# Reading a Binding Site Around R16

## An arginine beside leucines

What should a binder place beside R16? This target arginine sits on a helix with S19, L20 and L23 further along, so a positive charge lies close to greasy side chains. The target is the Pseudomonadota diaminohydroxyphosphoribosylaminopyrimidine deaminase / 5-amino-6-(5-phosphoribosylamino)uracil reductase, an enzyme of riboflavin synthesis; the sequence may be one domain of it.

Target sequence: MSFRPSRRRDRRMMGRAHSLARLNHGLTGINPSVGCIILDSDGHVVGAGVTGLGGRPHAEEVALDEAGAAARGGTAYVTLEPCRERSQGGKSCSVKLLEAGIARVVCAIDDPHPVANGGIRALRDAGIEVRIGLGQRESRRLYRKFFASLL

Beside that helix runs a strand, V46 to V50, with V45 just before it and L27 and L53 in nearby loops. The binder is a minibinder of 73 residues, the first working design.

Starting design: MDYEELIEIEEDFLEEGDEPILKKLAAKIIIAVLEVGIKKIKASDDSEESDEEIEKLEERIEELREALEKLDQ

In silico complex, binder last:
Amino acid sequence: MSFRPSRRRDRRMMGRAHSLARLNHGLTGINPSVGCIILDSDGHVVGAGVTGLGGRPHAEEVALDEAGAAARGGTAYVTLEPCRERSQGGKSCSVKLLEAGIARVVCAIDDPHPVANGGIRALRDAGIEVRIGLGQRESRRLYRKFFASLL
Amino acid sequence: MDYEELIEIEEDFLEEGDEPILKKLAAKIIIAVLEVGIKKIKASDDSEESDEEIEKLEERIEELREALEKLDQ
Repeated sequence: MSFRPSRRRDRRMMGRAHSLARLNHGLTGINPSVGCIILDSDGHVVGAGVTGLGGRPHAEEVALDEAGAAARGGTAYVTLEPCRERSQGGKSCSVKLLEAGIARVVCAIDDPHPVANGGIRALRDAGIEVRIGLGQRESRRLYRKFFASLL
Repeated sequence: MDYEELIEIEEDFLEEGDEPILKKLAAKIIIAVLEVGIKKIKASDDSEESDEEIEKLEERIEELREALEKLDQ
């Protein structure tokens, strides 16, 4: 039985993920600045990441690399739907979350891009619990230009 | 200014206190952003006013590096 963070803790962790994302906002090239925080199965923060300067690495990669094995059974907070791109010569962020053994993902907003969306569906299909919408207003504000530039 | 927002974000993590991983990450990111800012100033402006701004940013970076070292202990 994995420990499940409270709604207040979810809200606080997503707020922190947004604060991290704001640090690199505007400095990540064509990619949005995403924040990610990982709690272990006991509720301790074991990893955190932000989209790197210039757009790489992705926030989830940084957070998972730091968390290592401690991510198993944990909760990941991400300010935007985990990426599905494969062009990096590797696995998508949704696959990386799955392979790390993440049990639960809290995501602020889905990615409206046709080629990028579907990460939430992939996670759910693999049995991962996904909560979406927490912090959606802040992510919509933060990613306004990113979403507009694709239409 | 953008740098004032970075300071506010850093203070937010300090006030919530107590998750060294988050504090360390925030400090590392802010240092990297300040370094990019210094590079941009040097590339576009070589006035005495820009030299003073660069010195202030470098001092901020040193403070953050010291704080980061304490967190690694």

Its helix 1 brings L6, I9 and F13 to the target's helix. Its helix 2 brings I21, L22, L25, I29, I30 and V33 to the strand and the leucines. The loop between them carries E16 and E19, modelled in salt bridges with the target's R16 and R9.

None of this has been tested in the laboratory; the structures and the effects on binding are all model predictions. Each design below is compared with the working design of its moment.

## Helix 2 and the loop before it

Problem: I29, on binder helix 2, packs against the target's L23 and V50. What happens with I29H?

Solution: The substitution is predicted to impair binding, and the working design stays. The model finds no reliable placement for H29. Histidine is more polar than isoleucine, probably a poor match for a leucine and a valine.

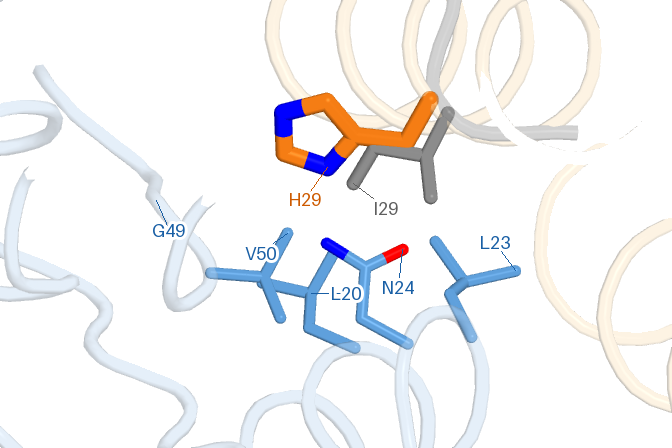
Close-up of I29H near the target's L20, L23, N24, G49 and V50, with the old side chain gray, the new one orange and the target's residues blue. Only one of the repeated predictions is pictured each time, with dashes for its possible hydrogen bonds; the text counts only contacts that most of the models share.

Problem: L22, also on helix 2, lies against the target's R16, I37 and V45. Can proline take its place, as L22P?

Solution: Computed binding goes down, so L22 is kept. No dependable pose emerges. Proline is smaller than leucine and tends to break helices, and either could be to blame.

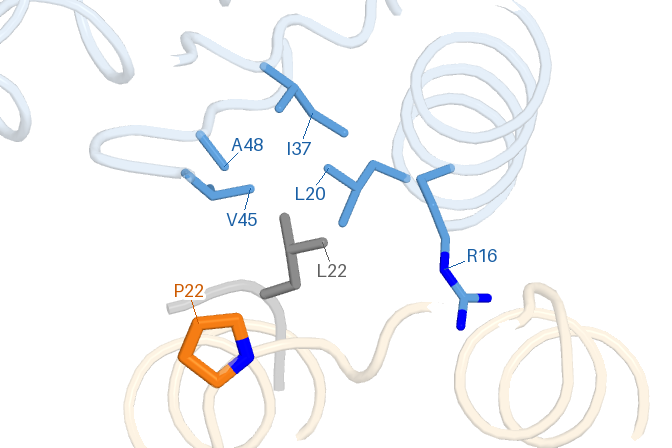
Close-up of L22P, laid onto the earlier design's pose, near the target's R16, L20, I37, V45 and A48.

Problem: E19, in the binder's loop, forms a salt bridge with the target's R9 and rests on V45. E19D keeps the charge but shortens the side chain. Does charge suffice?

Solution: This design is predicted to bind far more weakly and is set aside. The model cannot place D19 with confidence. Perhaps the shorter acid no longer reaches both neighbours.

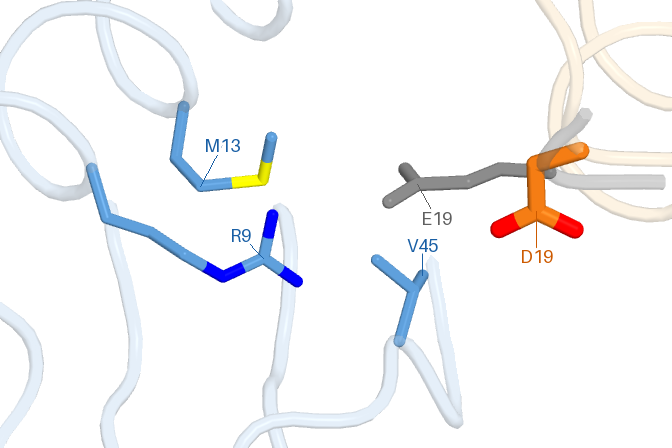
Close-up of E19D, laid onto the earlier design's pose, near the target's R9, M13 and V45.

Problem: Three helix 2 substitutions arrive together: L22N, L25T and A32E. L22 touches R16, I37 and V45; L25 touches L20, A48 and G49; A32 only grazes L53. How does the target receive three more polar side chains?

Solution: Predicted affinity is much lower, and the working design is unchanged. None of the three gets a trustworthy position. Polar groups probably suit this largely greasy surface badly, but the trio cannot say which one does the harm.

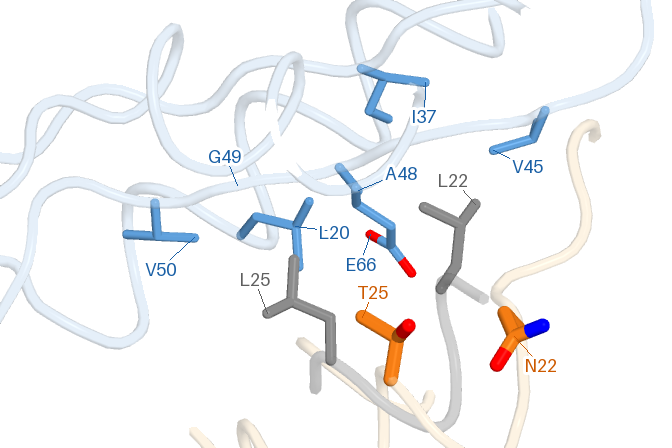
Close-up of L25T and L22N, laid onto the earlier design's pose, near the target's L20, I37, V45, A48, G49, V50 and E66.

Problem: V33, further along helix 2, packs against L27 in a target loop. What does a longer greasy side chain do there, in V33M?

Solution: The design is expected to be a far weaker binder, and V33 remains. The interface is no longer modelled with confidence. Methionine is longer and more flexible than valine, which may be too much for this spot.

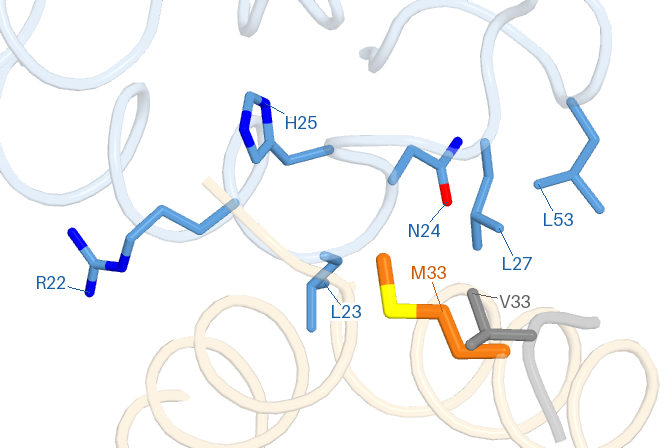
Close-up of V33M, laid onto the earlier design's pose, near the target's R22, L23, N24, H25, L27 and L53.

## Helix 1 against the target's helix

Problem: F13, on binder helix 1, covers the target's R16, S19 and L20. Could a polar amide serve here, in F13Q?

Solution: It is predicted to impair binding severely, so F13 stays. Q13 has no clear pose. Losing the greasy ring beside L20 is a likely cost.

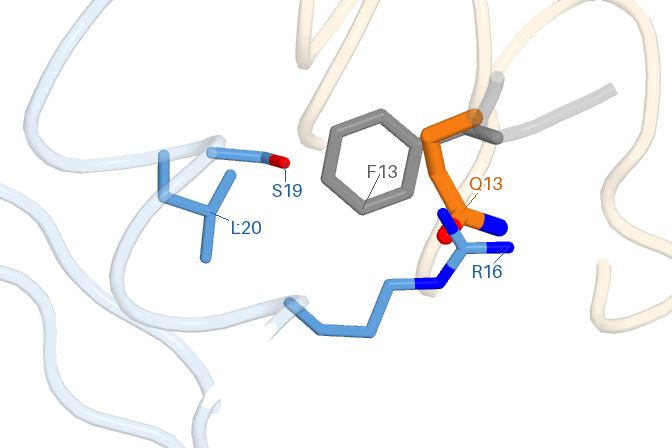
Close-up of F13Q, laid onto the earlier design's pose, near the target's R16, S19 and L20.

Problem: L6, near the start of helix 1, packs on the target's L23. L6M trades one greasy side chain for another. Does the difference matter?

Solution: Computed binding goes down sharply, and the working design holds. M6 cannot be placed reliably. L6 has only one listed contact, which does not explain so large a drop.

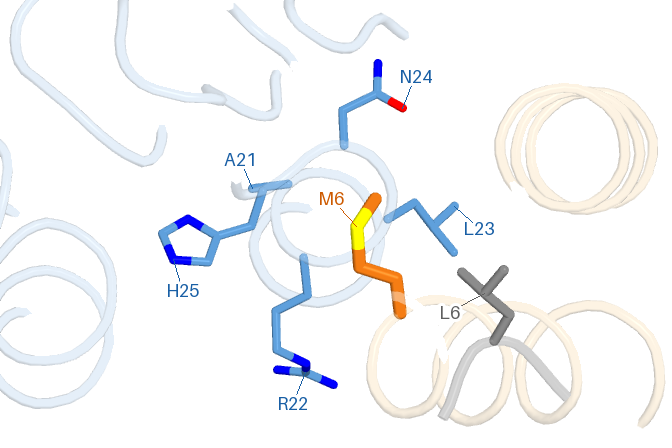
Close-up of L6M, laid onto the earlier design's pose, near the target's A21, R22, L23, N24 and H25.

Problem: I9, one turn before F13, sits against the target's S19 and L23. Is there room for an aromatic ring, in I9Y?

Solution: The prediction is much weaker binding, and I9 is retained. No settled pose appears for Y9. Tyrosine is considerably larger than isoleucine, so crowding against the target's helix is a reasonable guess.

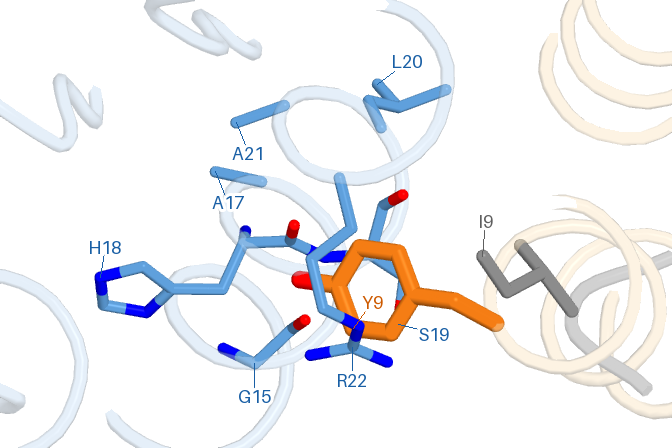
Close-up of I9Y, laid onto the earlier design's pose, near the target's G15, A17, H18, S19, L20, A21 and R22.

## Helix 2 and its surroundings

Problem: K23 lies on helix 2 but makes no lasting contact with the target. Is K23P therefore free of consequence?

Solution: It is not: predicted affinity is lower, and the working design stands. The model loses confidence in the whole arrangement. Since K23 touches nothing on the target, the likelier cause is proline disturbing the helix that carries its neighbours.

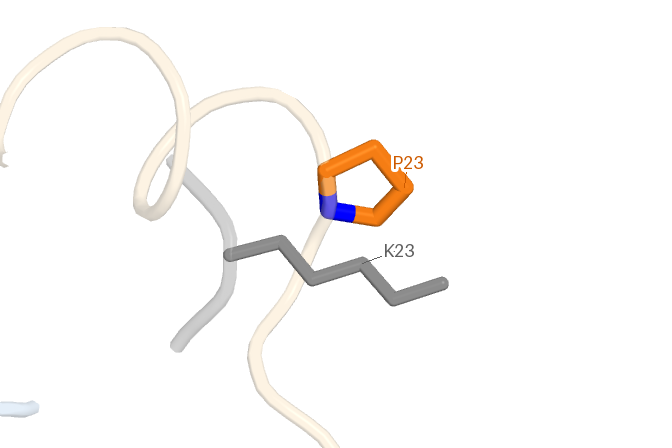
Close-up of K23P, laid onto the earlier design's pose, with no target residue close enough to be drawn.

Problem: Now I9P, E19Q and A26M come as a set. I9 packs on S19 and L23, E19 bridges to R9 and rests on V45, and A26 on helix 2 only brushes L23. What is the sum of the three?

Solution: Computed binding is about level, which is not enough to replace the working design. The binder shifts on the target. P9 loses its steady contacts and E16 its salt bridge with R16, while M26 covers S19, L20 and L23. Q19 packs on H44 and V45 and hydrogen-bonds to the backbone of G43 and V45, and E15 gains a salt bridge with R12. Gains and losses may offset each other, but the set hides each share.

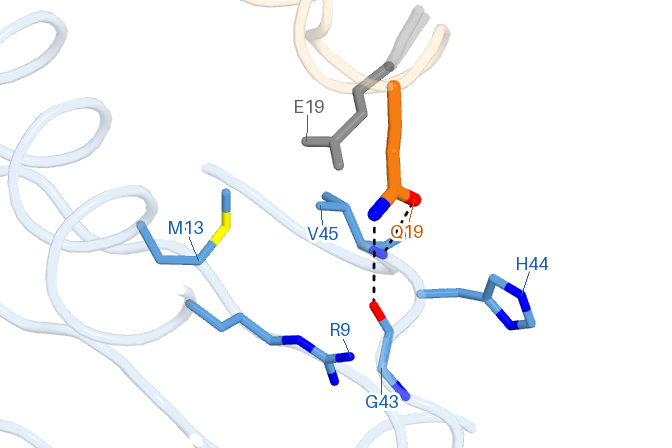
Close-up of E19Q near the target's R9, M13, G43, H44 and V45.

Problem: L25, in the middle of helix 2, packs on the target's L20, A48 and G49. What follows from trimming it slightly, in L25V?

Solution: The substitution is predicted to improve binding, and L25V joins the working design. V25 still packs on L20 and A48 but drops G49. With fewer contacts listed, the gain must come from elsewhere; a better fit for the smaller side chain is one possibility.

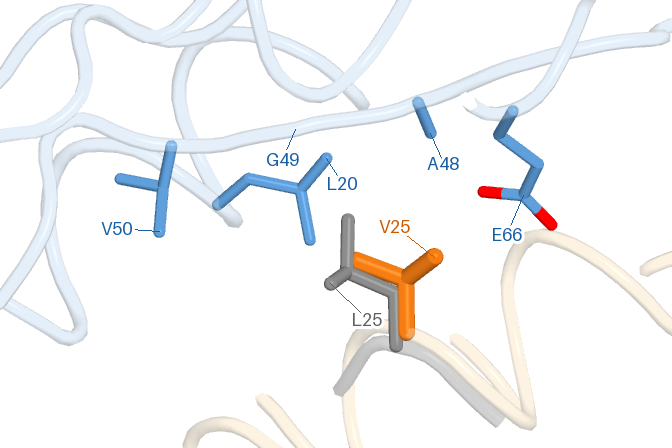
Close-up of L25V near the target's L20, A48, G49, V50 and E66.

## Positions 13, 22 and 32

Problem: With V25 in place, F13 still covers R16, S19 and L20. Does the site need a ring there, or will F13L do?

Solution: Predicted affinity is essentially unchanged, so the working design keeps F13. L13 holds all three contacts and adds L23, and D12 gains a hydrogen bond to S19, while L22 lets go of V45. A compact greasy side chain apparently can stand in for the ring.

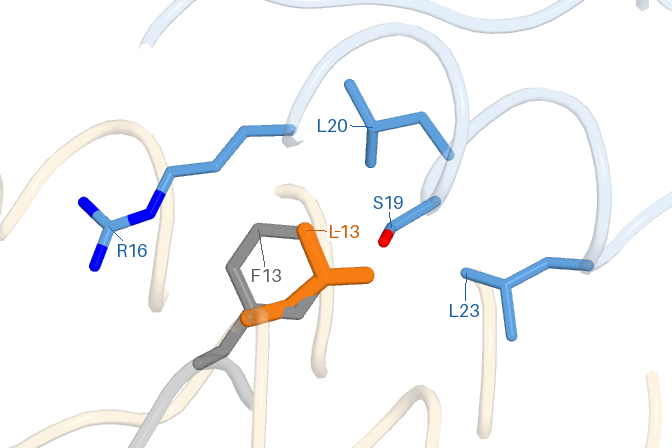
Close-up of F13L near the target's R16, S19, L20 and L23.

Problem: L22 again touches R16, I37 and V45. Does L22P fare differently now that V25 sits on the same helix?

Solution: The design is predicted to bind far more weakly, and L22 stays. Once more there is no pose to trust. V25 evidently does not rescue the proline; lost bulk and a disturbed helix remain the plausible causes.

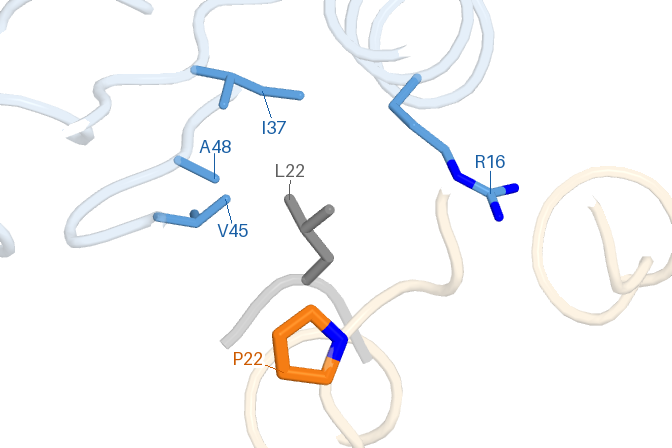
Close-up of L22P, laid onto the earlier design's pose, near the target's R16, I37, V45 and A48.

Problem: L22A separates those two ideas somewhat, because alanine is small but friendly to helices. What becomes of the contacts with R16, I37 and V45?

Solution: Computed binding again falls steeply, and the working design is kept. A22 has no firm placement either. Lost greasy bulk could account for this without any break in the helix.

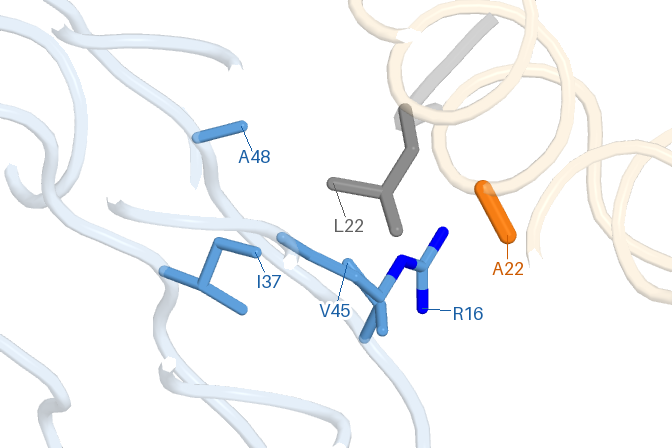
Close-up of L22A near the target's R16, I37, V45 and A48.

Problem: A32, on helix 2, hardly meets the target's L53. Would a large aromatic side chain, A32Y, make better use of that leucine?

Solution: It is expected to be a much weaker binder, and A32 remains. Yet Y32 does pack on L53, and D18 now packs on R16. The contacts do not explain the loss, though the added bulk may carry a cost they do not show.

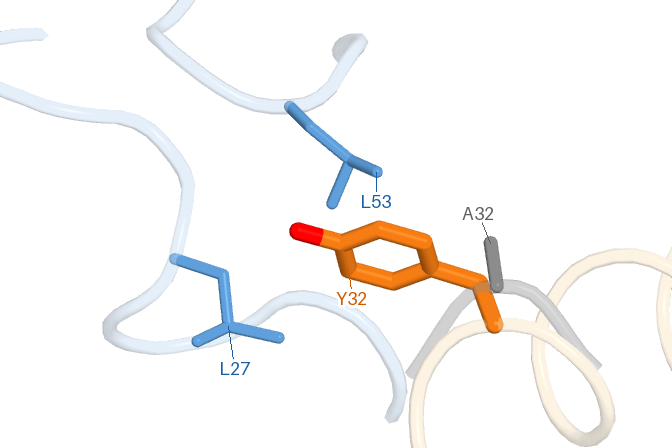
Close-up of A32Y near the target's L27 and L53.

## Both helices and the loop between

Problem: I9H, E19M and I29L come together. I9 packs on S19, R22 and L23; E19 bridges to R9 and rests on V45; I29 meets L23 and V50. How does the site take all three?

Solution: Binding is predicted to be severely impaired, and nothing is carried forward. None of the new side chains is confidently placed. E19M removes a negative charge near R9, a plausible cost, but the three effects cannot be separated.

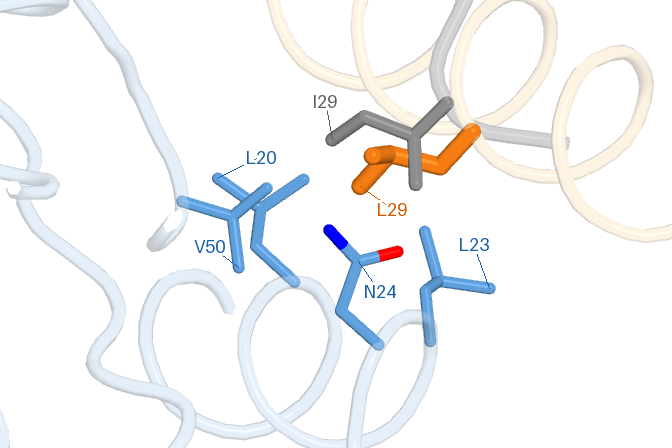
Close-up of I29L, laid onto the earlier design's pose, near the target's L20, L23, N24 and V50.

Problem: F13 covers R16, S19 and L20, and leucine has already held level there. Does methionine, in F13M, do likewise?

Solution: Predicted affinity drops heavily, so F13 stays. M13 finds no reliable pose. Being greasy is evidently not enough here; methionine's flexibility may count against it.

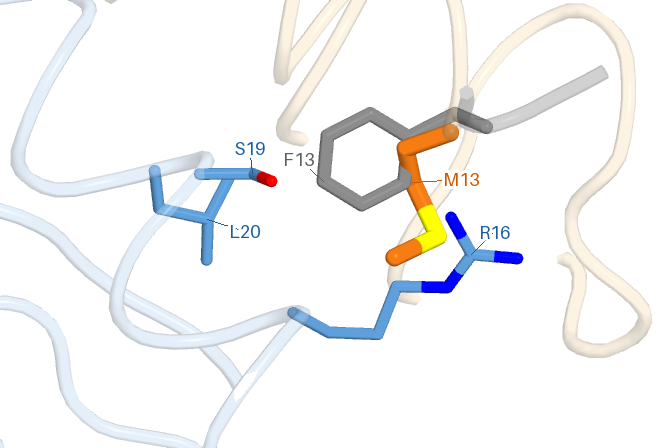
Close-up of F13M, laid onto the earlier design's pose, near the target's R16, S19 and L20.

Problem: The loop changes at three points: E16I, G17N and E19R. E16 makes a backbone hydrogen bond to R12, G17 just grazes R12, and E19 bridges to R9 and packs on V45. What does the loop owe to its acids?

Solution: The design is predicted to bind far more weakly, and the working design is untouched. The new loop cannot be placed with confidence. Two acids disappear, and R19 would bring positive charge towards R9, a likely repulsion, though the shares stay unknown.

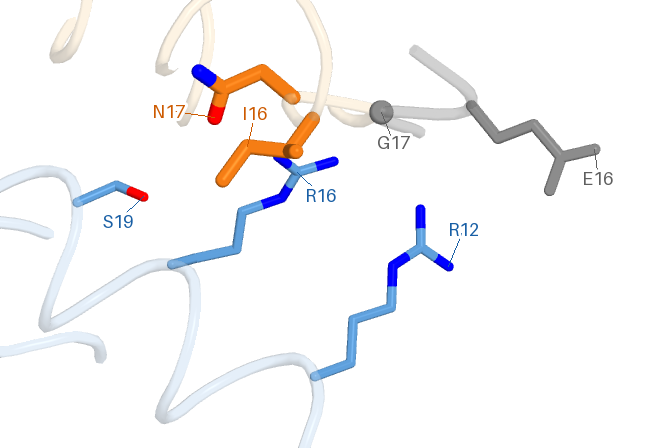
Close-up of E16I and G17N, laid onto the earlier design's pose, near the target's R12, R16 and S19.

Problem: F13L returns with I21V and A32G. F13 covers R16, S19 and L20; I21 packs on V45, V46 and G47; A32 barely reaches L53. What do three trimmed side chains do together?

Solution: Computed binding goes up by a large margin, and all three join the working design. L13 keeps its contacts and gains a backbone hydrogen bond to R16. V21 holds V45 and V46 and swaps G47 for E66, while G32 still only skims L53. M1 reaches L23, and D12 and E15 form salt bridges with R22 and R12, though L22 loses I37 and V45. The new charge pairs may help. F13L alone was neutral, so the gain depends on its partners or the combination.

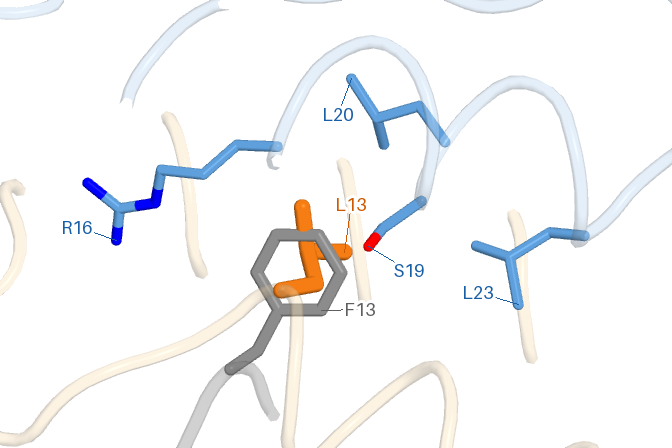
Close-up of F13L near the target's R16, S19, L20 and L23.

## The finished binder

That last design is the best overall, predicted to bind far more tightly than the start. It carries F13L, I21V, L25V and A32G.

Final design: MDYEELIEIEEDLLEEGDEPVLKKVAAKIIIGVLEVGIKKIKASDDSEESDEEIEKLEERIEELREALEKLDQ

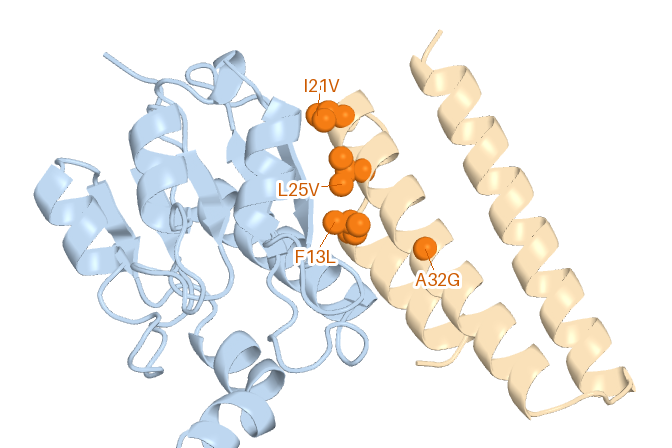
The whole final complex, with the target pale blue, the binder pale orange and the side chains that differ from the start shown as orange spheres.

## What this target wants from a binder

The predictions favor compact, greasy side chains along both binder helices. At position 13, leucine or phenylalanine serves beside R16, S19 and L20, whereas glutamine and methionine do not. Position 9 suits isoleucine and not tyrosine; proline there held level only in a set that moved the binder. At position 25, valine beats leucine against L20 and A48. Valine at 21 arrives with the winning trio, so its own worth is unproven.

Isoleucine at 29 faces L23 and V50, and histidine costs binding there. Valine at 33 meets L27 better than methionine does. Leucine is favored at 22, since proline and alanine both fail, even though its listed contacts thin out in the final model. Leucine is also favored at 6, for reasons the contacts leave open.

Around R12, R16 and R22, the final model favors acids: E15, D18 and D12 each pair with one of these arginines. Glutamate suits position 19, where it now hydrogen-bonds to the backbone of V45. Aspartate is a poor substitute, and glutamine holds level only in company.

Avoid bulk at position 32: tyrosine hurts even while touching L53, and glycine is tested only within the winning trio. Avoid proline within helix 2, even at K23, which touches nothing on the target.